# Side-chain edits in a minibinder against a Rosistilla nickel uptake protein

An arginine on a strand of the target was the most distinctive residue of this site, offering a binder both a positive charge and a backbone open to hydrogen bonding. The target was the nickel uptake substrate-specific transmembrane region from Rosistilla, possibly one domain of the full protein. All structures and binding outcomes were computed rather than measured.

Target sequence: MRNLITTLRLALCSLPLLVGCGQQQFPGEQPVFPIEGVVTVDGKPVENIQIALHPAGDLNAEKPFYPQGFTDAEGNVKVSTYADGDGAPAGDYRVTFVLKEYNLLSRSFTGPNRLSAQYADSAKTPITLSVGPDQSNDLGKLDFESN

Starting binder, 94 residues: SEEVTVTVFQAKPGEVQVNIRIREGGERRFIRVRIEEDEEEGREVLYSKKELEELARELKEKVREAVEKGLSDEEIREIVREAFEEFRERVLQQ

In the starting model, that arginine, target Arg107, formed a salt bridge with binder Glu51 and hydrogen bonds with the backbone of binder Leu46. The binder's strands and the loop containing Pro13 covered a neighbouring surface that included target Phe26, Tyr66, Gln68, Phe70 and Tyr82. Each mutant was made from, and compared with, the parent, meaning the best design up to that point. Edited residues always belong to the binder.

## 1. Asparagine in place of Tyr47

Asparagine in place of Tyr47 reduced predicted binding. This loop tyrosine had only grazed target Arg107, yet the mutant could not be placed reliably on the target. So marginal a contact did not explain the loss, and the ring may instead have supported the binder's own loop.

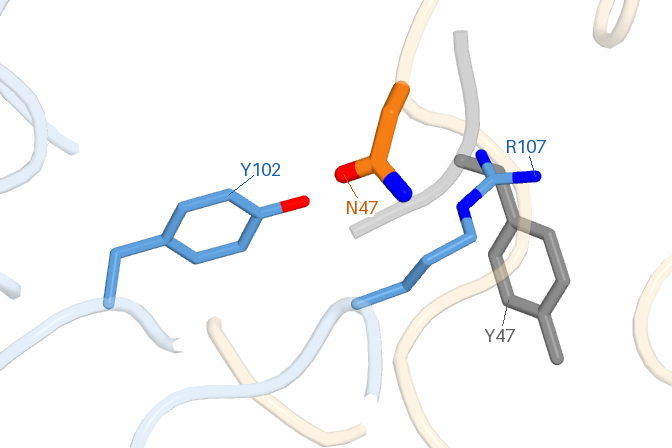
Asparagine in place of Tyr47, overlaid on the parent's pose near target Tyr102 and Arg107, with the old side chain gray, the new one orange and target residues blue. Here and below, any dashes link polar atoms that lie close in one sampled model; the discussion ignores those that don't recur across predictions.

## 2. Histidine in place of Leu46

Carrying histidine in place of Leu46, the binder formed a predicted interaction that roughly matched the parent's, and the edit was not kept. Like leucine, this loop histidine lay against target Phe70, Tyr102 and Phe109 and paired its backbone with that of target Arg107, although another hydrogen bond to the arginine disappeared. Binder Val91 gained contact with the arginine, while binder Glu44 lost its backbone bond to target Phe109 and binder Lys49 approached the like-charged target Lys78. The aromatic patch apparently tolerated a polar ring.

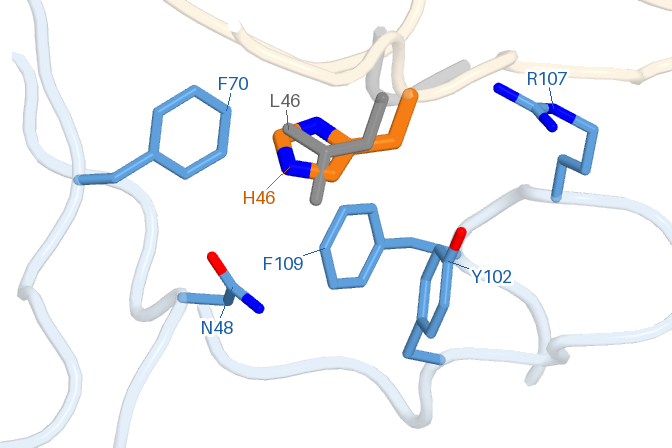
Histidine in place of Leu46, with target Phe70, Tyr102, Arg107 and Phe109.

## 3. Methionine in place of Lys12, asparagine in place of Pro13 and leucine in place of Arg43

Once these three edits were introduced, the binder was predicted to bind more loosely. In the parent, Lys12 had rested on target Gln68, Pro13 on target Gln50, Phe70 and Phe109, and Arg43 on target Ser108. The mutant had no dependable pose, and the loss could not be assigned to any one edit.

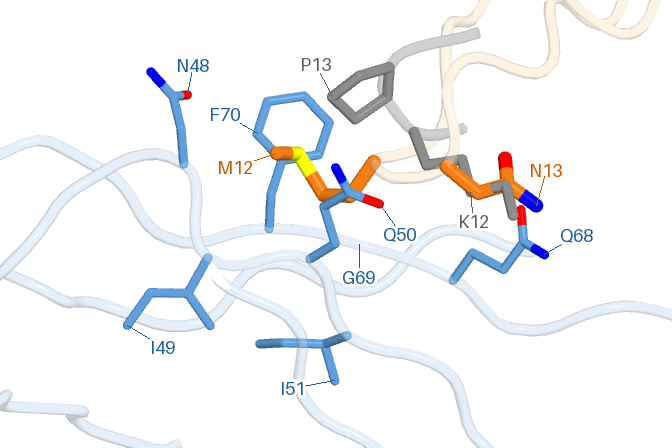
Methionine in place of Lys12 and asparagine in place of Pro13, overlaid on the parent's pose near target Gln50, Gln68 and Phe70.

## 4. Glutamate in place of Tyr47

Predicted affinity decreased sharply following glutamate in place of Tyr47. An acid near target Arg107 could in principle have formed a salt bridge, but no reliable complex emerged. Both replacements at this position removed the ring, consistent with a structural role for the tyrosine.

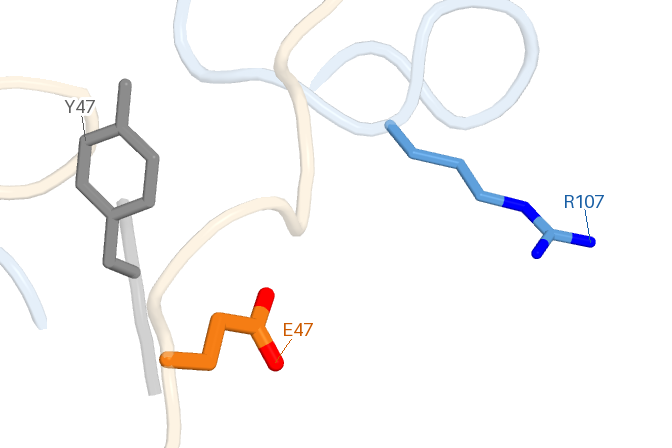
Glutamate in place of Tyr47, with target Arg107.

## 5. Threonine in place of Leu46

Threonine in place of Leu46 gave a tighter predicted binder, which became the parent. Threonine gave up target Phe70 but stayed against target Tyr102 and Phe109, and it added hydrogen bonds to Tyr102 and the Arg107 backbone. A small hydroxyl-bearing side chain probably suited the polar groups bordering this patch. The gain came although binder Glu44 lost its salt bridge to target Lys100 and its backbone bond to target Phe109.

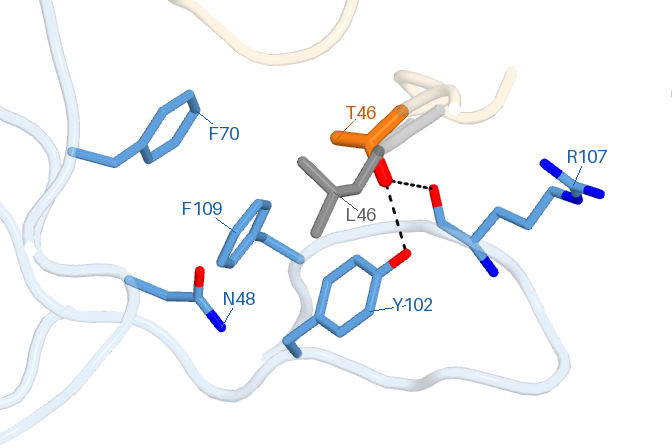
Threonine in place of Leu46, with target Phe70, Tyr102, Arg107 and Phe109.

## 6. Asparagine in place of Arg28

With asparagine in place of Arg28, predicted binding was far below the parent's. From the third strand, arginine had lain against target Gln24 and Phe26, whereas asparagine made no lasting contact. Binder Arg21 also lost touch with that phenylalanine. Reach probably mattered, since a long arginine can lie along an aromatic ring that a short amide would miss.

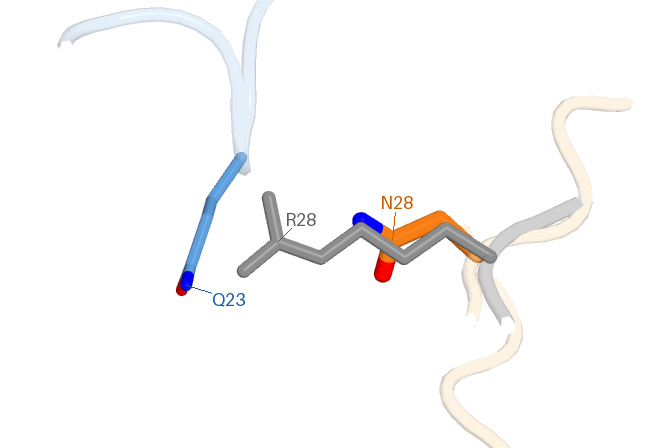
Asparagine in place of Arg28 near target Gln23, with the parent overlaid on the mutant's pose.

## 7. Arginine in place of Lys12

Arginine in place of Lys12 lowered predicted binding. Both side chains met target Gln68 from the first strand, and binder Glu44 even recovered its bonds to target Lys100 and Phe109. The contacts therefore did not account for the decline.

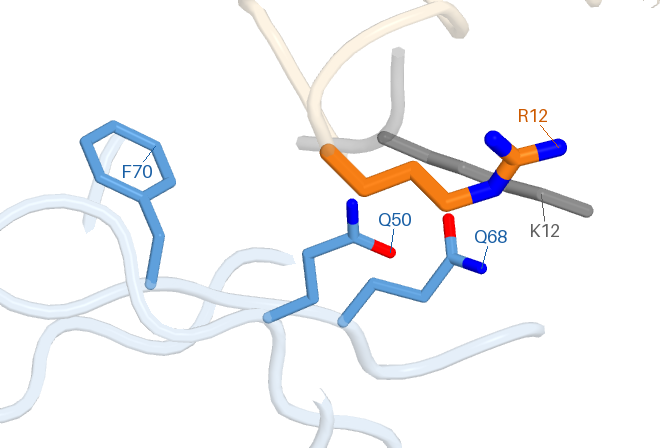
Arginine in place of Lys12, with target Gln50, Gln68 and Phe70.

## 8. Methionine in place of Arg34

Carrying methionine in place of Arg34, the binder formed a weaker predicted interaction than the parent. This third-strand arginine had both leaned on target Tyr66 and hydrogen-bonded to it. Methionine held no persistent contact, and binder Phe9 lost target Asp84. Length without a hydrogen-bond donor seemed insufficient to hold the tyrosine.

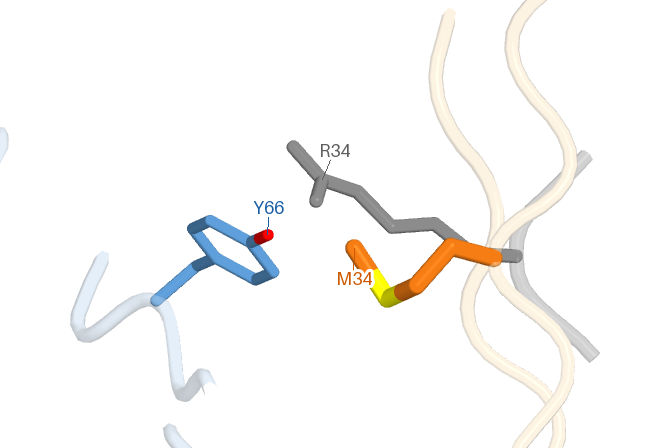
Methionine in place of Arg34, with target Tyr66.

## 9. Tyrosine in place of Phe9, serine in place of Ala11 and aspartate in place of Glu15

Once these strand edits were made, the binder was predicted to bind much more loosely, and its placement became uncertain. Phe9 had nestled against the target stretch from Ser80 to Asp84, Ala11 had contacted target Gln68, and Glu15 had brushed the same glutamine. New hydroxyls at two nonpolar contacts may have been hard to accommodate, but no edit was tested alone.

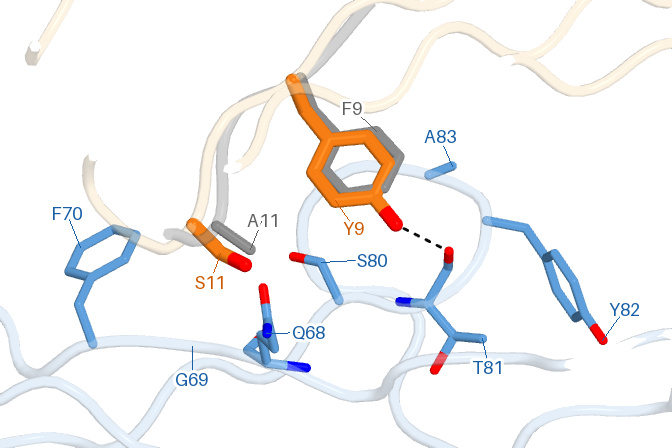
Tyrosine in place of Phe9 and serine in place of Ala11, with target Gln68, Ser80, Tyr82 and Ala83.

## 10. Asparagine in place of Pro13

Modelled affinity fell steeply following asparagine in place of Pro13, and no trustworthy pose remained. This isolated one edit of mutant 3, though on a newer parent. Proline had fitted against target Gln50, Phe70 and Phe109. It probably supplied both a nonpolar face for the aromatic rings and a rigid turn, neither of which asparagine offers.

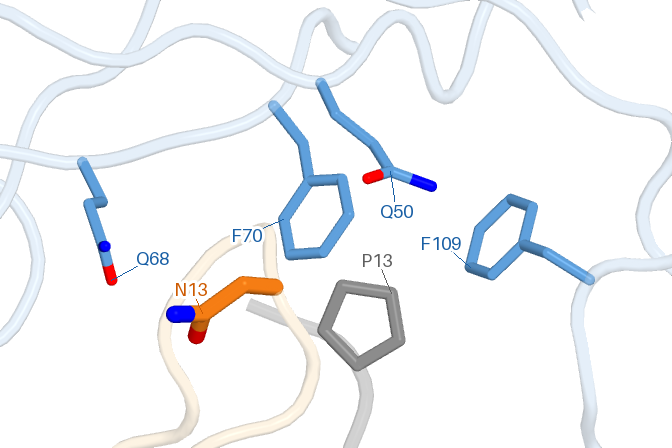
Asparagine in place of Pro13, overlaid on the parent's pose near target Gln50, Phe70 and Phe109.

## 11. Aspartate in place of Glu51

Aspartate in place of Glu51 produced a far looser predicted binder. The salt bridge from the first helix to target Arg107 dwindled to a glancing contact. Binder Thr46 also lost target Tyr102, and binder Phe9 lost target Asp84. Aspartate kept the charge but, being one methylene shorter, apparently could not span the gap.

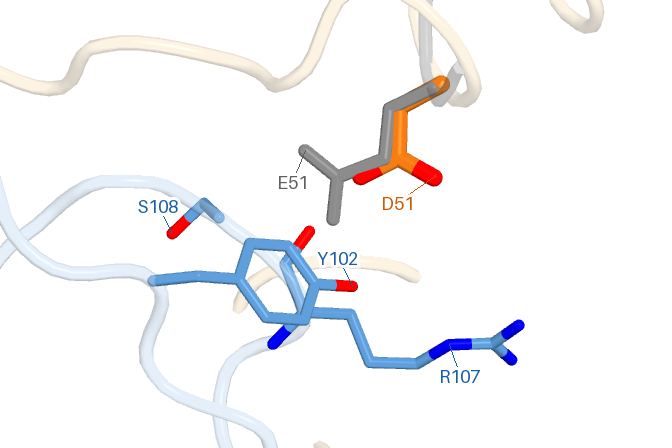
Aspartate in place of Glu51 near target Tyr102, Arg107 and Ser108, with the parent overlaid on the mutant's pose.

## 12. Isoleucine in place of Glu51

With isoleucine in place of Glu51, predicted binding was well below the parent's. Isoleucine could not form the salt bridge to target Arg107, and the model found no convincing arrangement. Together with mutant 11, this suggested that the position needed both negative charge and reach.

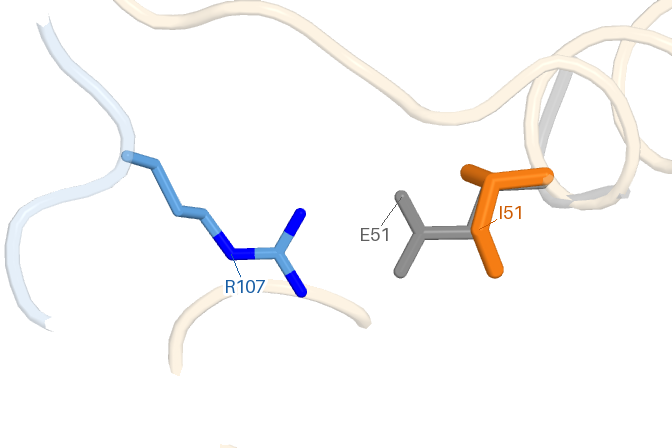
Isoleucine in place of Glu51, overlaid on the parent's pose near target Arg107.

## 13. Tyrosine in place of Phe9, isoleucine in place of Glu15 and histidine in place of Arg21

Together, these edits greatly reduced predicted binding and left the pose unresolved. Besides altering the Phe9 and Glu15 contacts described for mutant 9, they removed a second-strand arginine that had lain on target Phe26 and formed a salt bridge with target Glu29. Tyrosine at position 9 was common to both mutants, but Glu15 also changed in both, so the cause remained open.

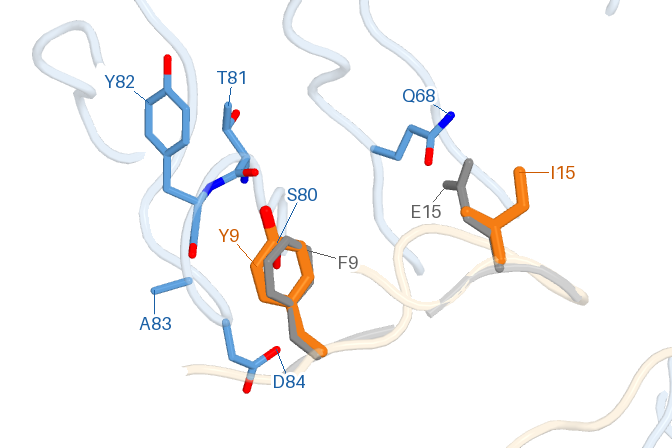
Tyrosine in place of Phe9 and isoleucine in place of Glu15, overlaid on the parent's pose near target Gln68 and Ser80 to Asp84.

## 14. Tyrosine in place of Phe30

Carrying tyrosine in place of Phe30, the binder formed a stronger predicted interaction and became the parent. The third-strand ring stayed on target Phe26 but exchanged target Tyr82 for Pro27 and Glu29. Binder Arg28 also gained a hydrogen bond to the backbone of target Gln25. A ring with a polar tip plausibly suited this partly aromatic, partly charged loop, although no hydrogen bond from the hydroxyl was seen.

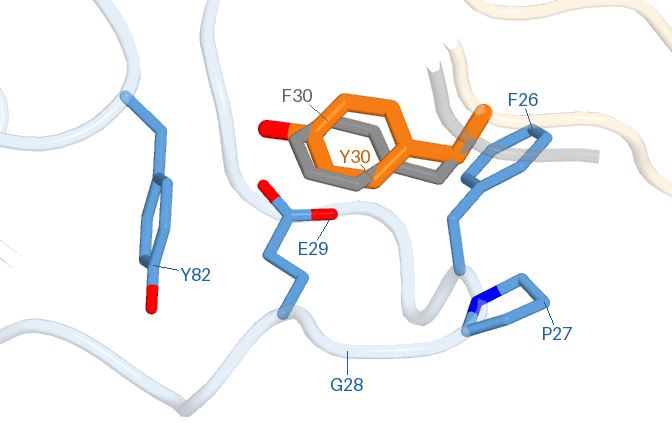
Tyrosine in place of Phe30, with target Phe26, Pro27, Glu29 and Tyr82.

## 15. Lysine in place of Glu44, alanine in place of Val45 and leucine in place of Thr46

Once these loop edits were combined, the binder was predicted to bind far more loosely. Lysine, like the glutamate before it, only skimmed the target, and alanine lost most of valine's contact with target Arg107. Leucine met target Phe70 and Tyr102 and hydrogen-bonded to the latter through its backbone, but it lacked threonine's Phe109 contact and backbone pairing with Arg107. Added positive charge near target Lys100 and Arg107 may have contributed, though the effects could not be separated.

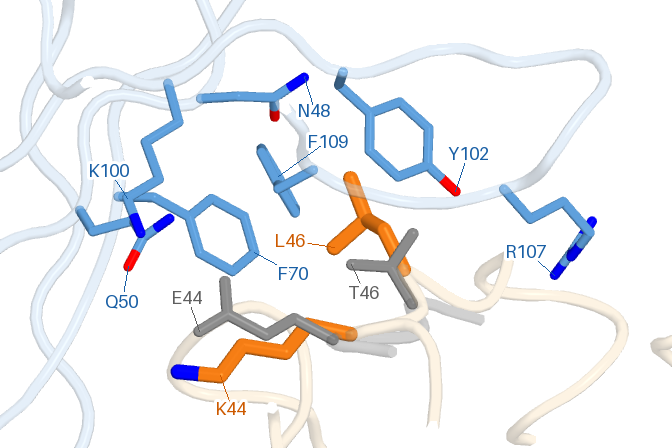
Leucine in place of Thr46 and lysine in place of Glu44, with target Phe70, Lys100, Tyr102 and Arg107.

## 16. Arginine in place of Gln17

Computed affinity decreased following arginine in place of Gln17. From the second strand, glutamine had scarcely reached target Gln68 and Thr81. Arginine hydrogen-bonded to Gln68 and to the backbones of target Tyr66 and Thr81, and binder Glu44 gained bonds to target Gln50 and Phe109. However, binder Thr7, Ala11 and Arg28 lost their holds on target Ala83, Gln68 and Gln25, respectively. In this parent, fitting the arginine may have cost more than its bonds returned.

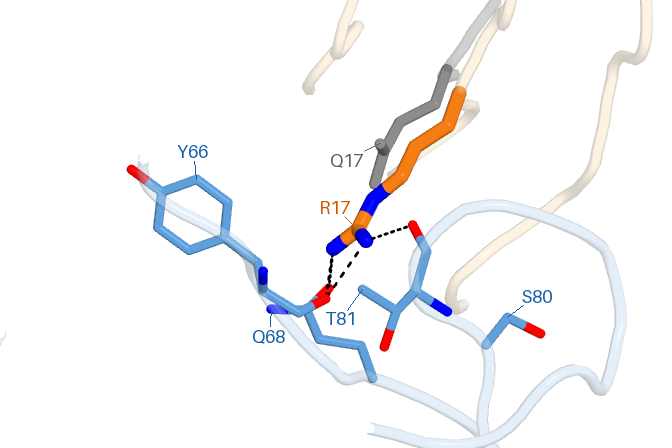
Arginine in place of Gln17, with target Tyr66, Gln68 and Thr81.

## 17. Methionine in place of Arg29

Methionine in place of Arg29 yielded a much looser predicted binder. This third-strand arginine had made only fleeting contact with target Phe26, and methionine made none that lasted. Binder Arg28 lost its bond to target Gln25, and binder Thr46 no longer lay against target Tyr102. The direct contact was too slight to explain the drop, suggesting an indirect effect.

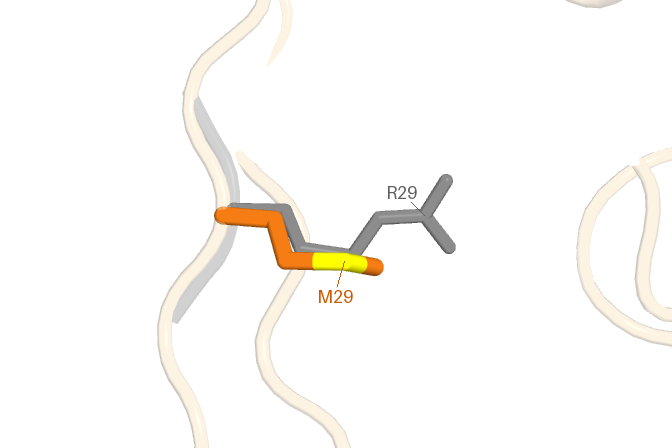
Methionine in place of Arg29, with the parent overlaid on the mutant's pose and no target residue near enough to be drawn.

## 18. Alanine in place of Lys12, arginine in place of Gln17 and leucine in place of Thr46

With these three edits, predicted binding rose above the parent's, and all were kept. Alanine retained target Gln68 and added Gly69, while arginine again bonded to Gln68 and the backbones of target Tyr66 and Thr81. Leucine lay against target Asn48, Tyr102 and Phe109, with backbone hydrogen bonds to Tyr102 and Arg107. Binder Glu15 gained target Gln68, and binder Asn19 and Arg32 gained target Phe26. Binder Thr7 and Ala11 lost the same contacts as in mutant 16, and binder Arg21 lost its salt bridge.

Arginine at position 17 had lowered predicted binding alone, and threonine had earlier outperformed leucine at position 46, so context evidently mattered. Shortening residue 12 may have made room around target Gln68 for the arginine, but no mutant isolated that effect.

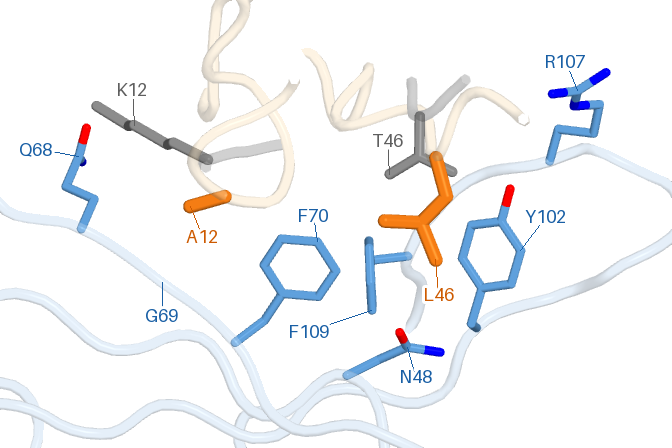
Leucine in place of Thr46 and alanine in place of Lys12, with target Asn48, Gln68, Gly69, Tyr102, Arg107 and Phe109.

## The final design and what the target favored

Mutant 18 was the best design overall, with a confidently modelled interface and predicted binding far stronger than at the start. It differed from the starting binder by Ala12, Arg17 and Tyr30, position 46 having returned to leucine.

Final binder: SEEVTVTVFQAAPGEVRVNIRIREGGERRYIRVRIEEDEEEGREVLYSKKELEELARELKEKVREAVEKGLSDEEIREIVREAFEEFRERVLQQ

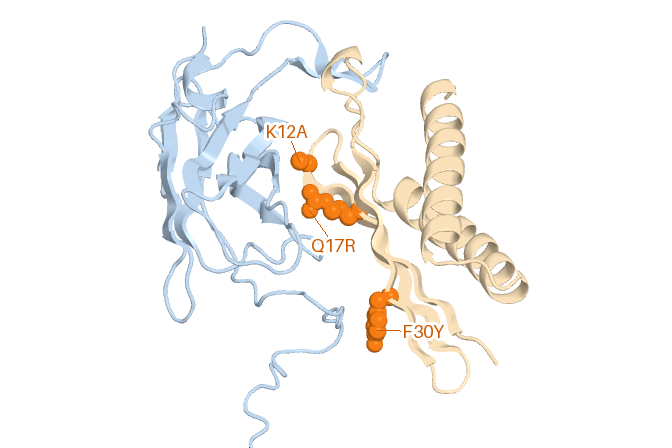
The final complex, with the target pale blue, the binder pale orange and side chains that differ from the start shown as orange spheres.

Around target Arg107, the predictions favored a full-length glutamate at binder position 51 and a loop whose backbone could hydrogen-bond to the arginine. Binder position 46, against target Tyr102 and Phe109, accepted leucine, histidine or threonine, with the preference depending on the surrounding sequence. Against target Phe70 and Phe109, the compact, nonpolar Pro13 was favored.

Along the binder's strands, the predictions favored tyrosine at position 30 and a long arginine at position 28 for the target's Phe26 loop, and arginine at position 34 for target Tyr66. Binder Phe9 remained against target Ser80 and Tyr82 to Asp84, though it was never varied alone. Near target Gln68, Arg17 was favored only in the company of Ala12 and Leu46.

The predictions argued against shortening or neutralizing binder Glu51, placing asparagine at position 13, enlarging Lys12 to arginine and removing the arginines at positions 28 and 34. They also favored keeping binder Tyr47 and Arg29, whose replacement was costly even though both made little contact with the target.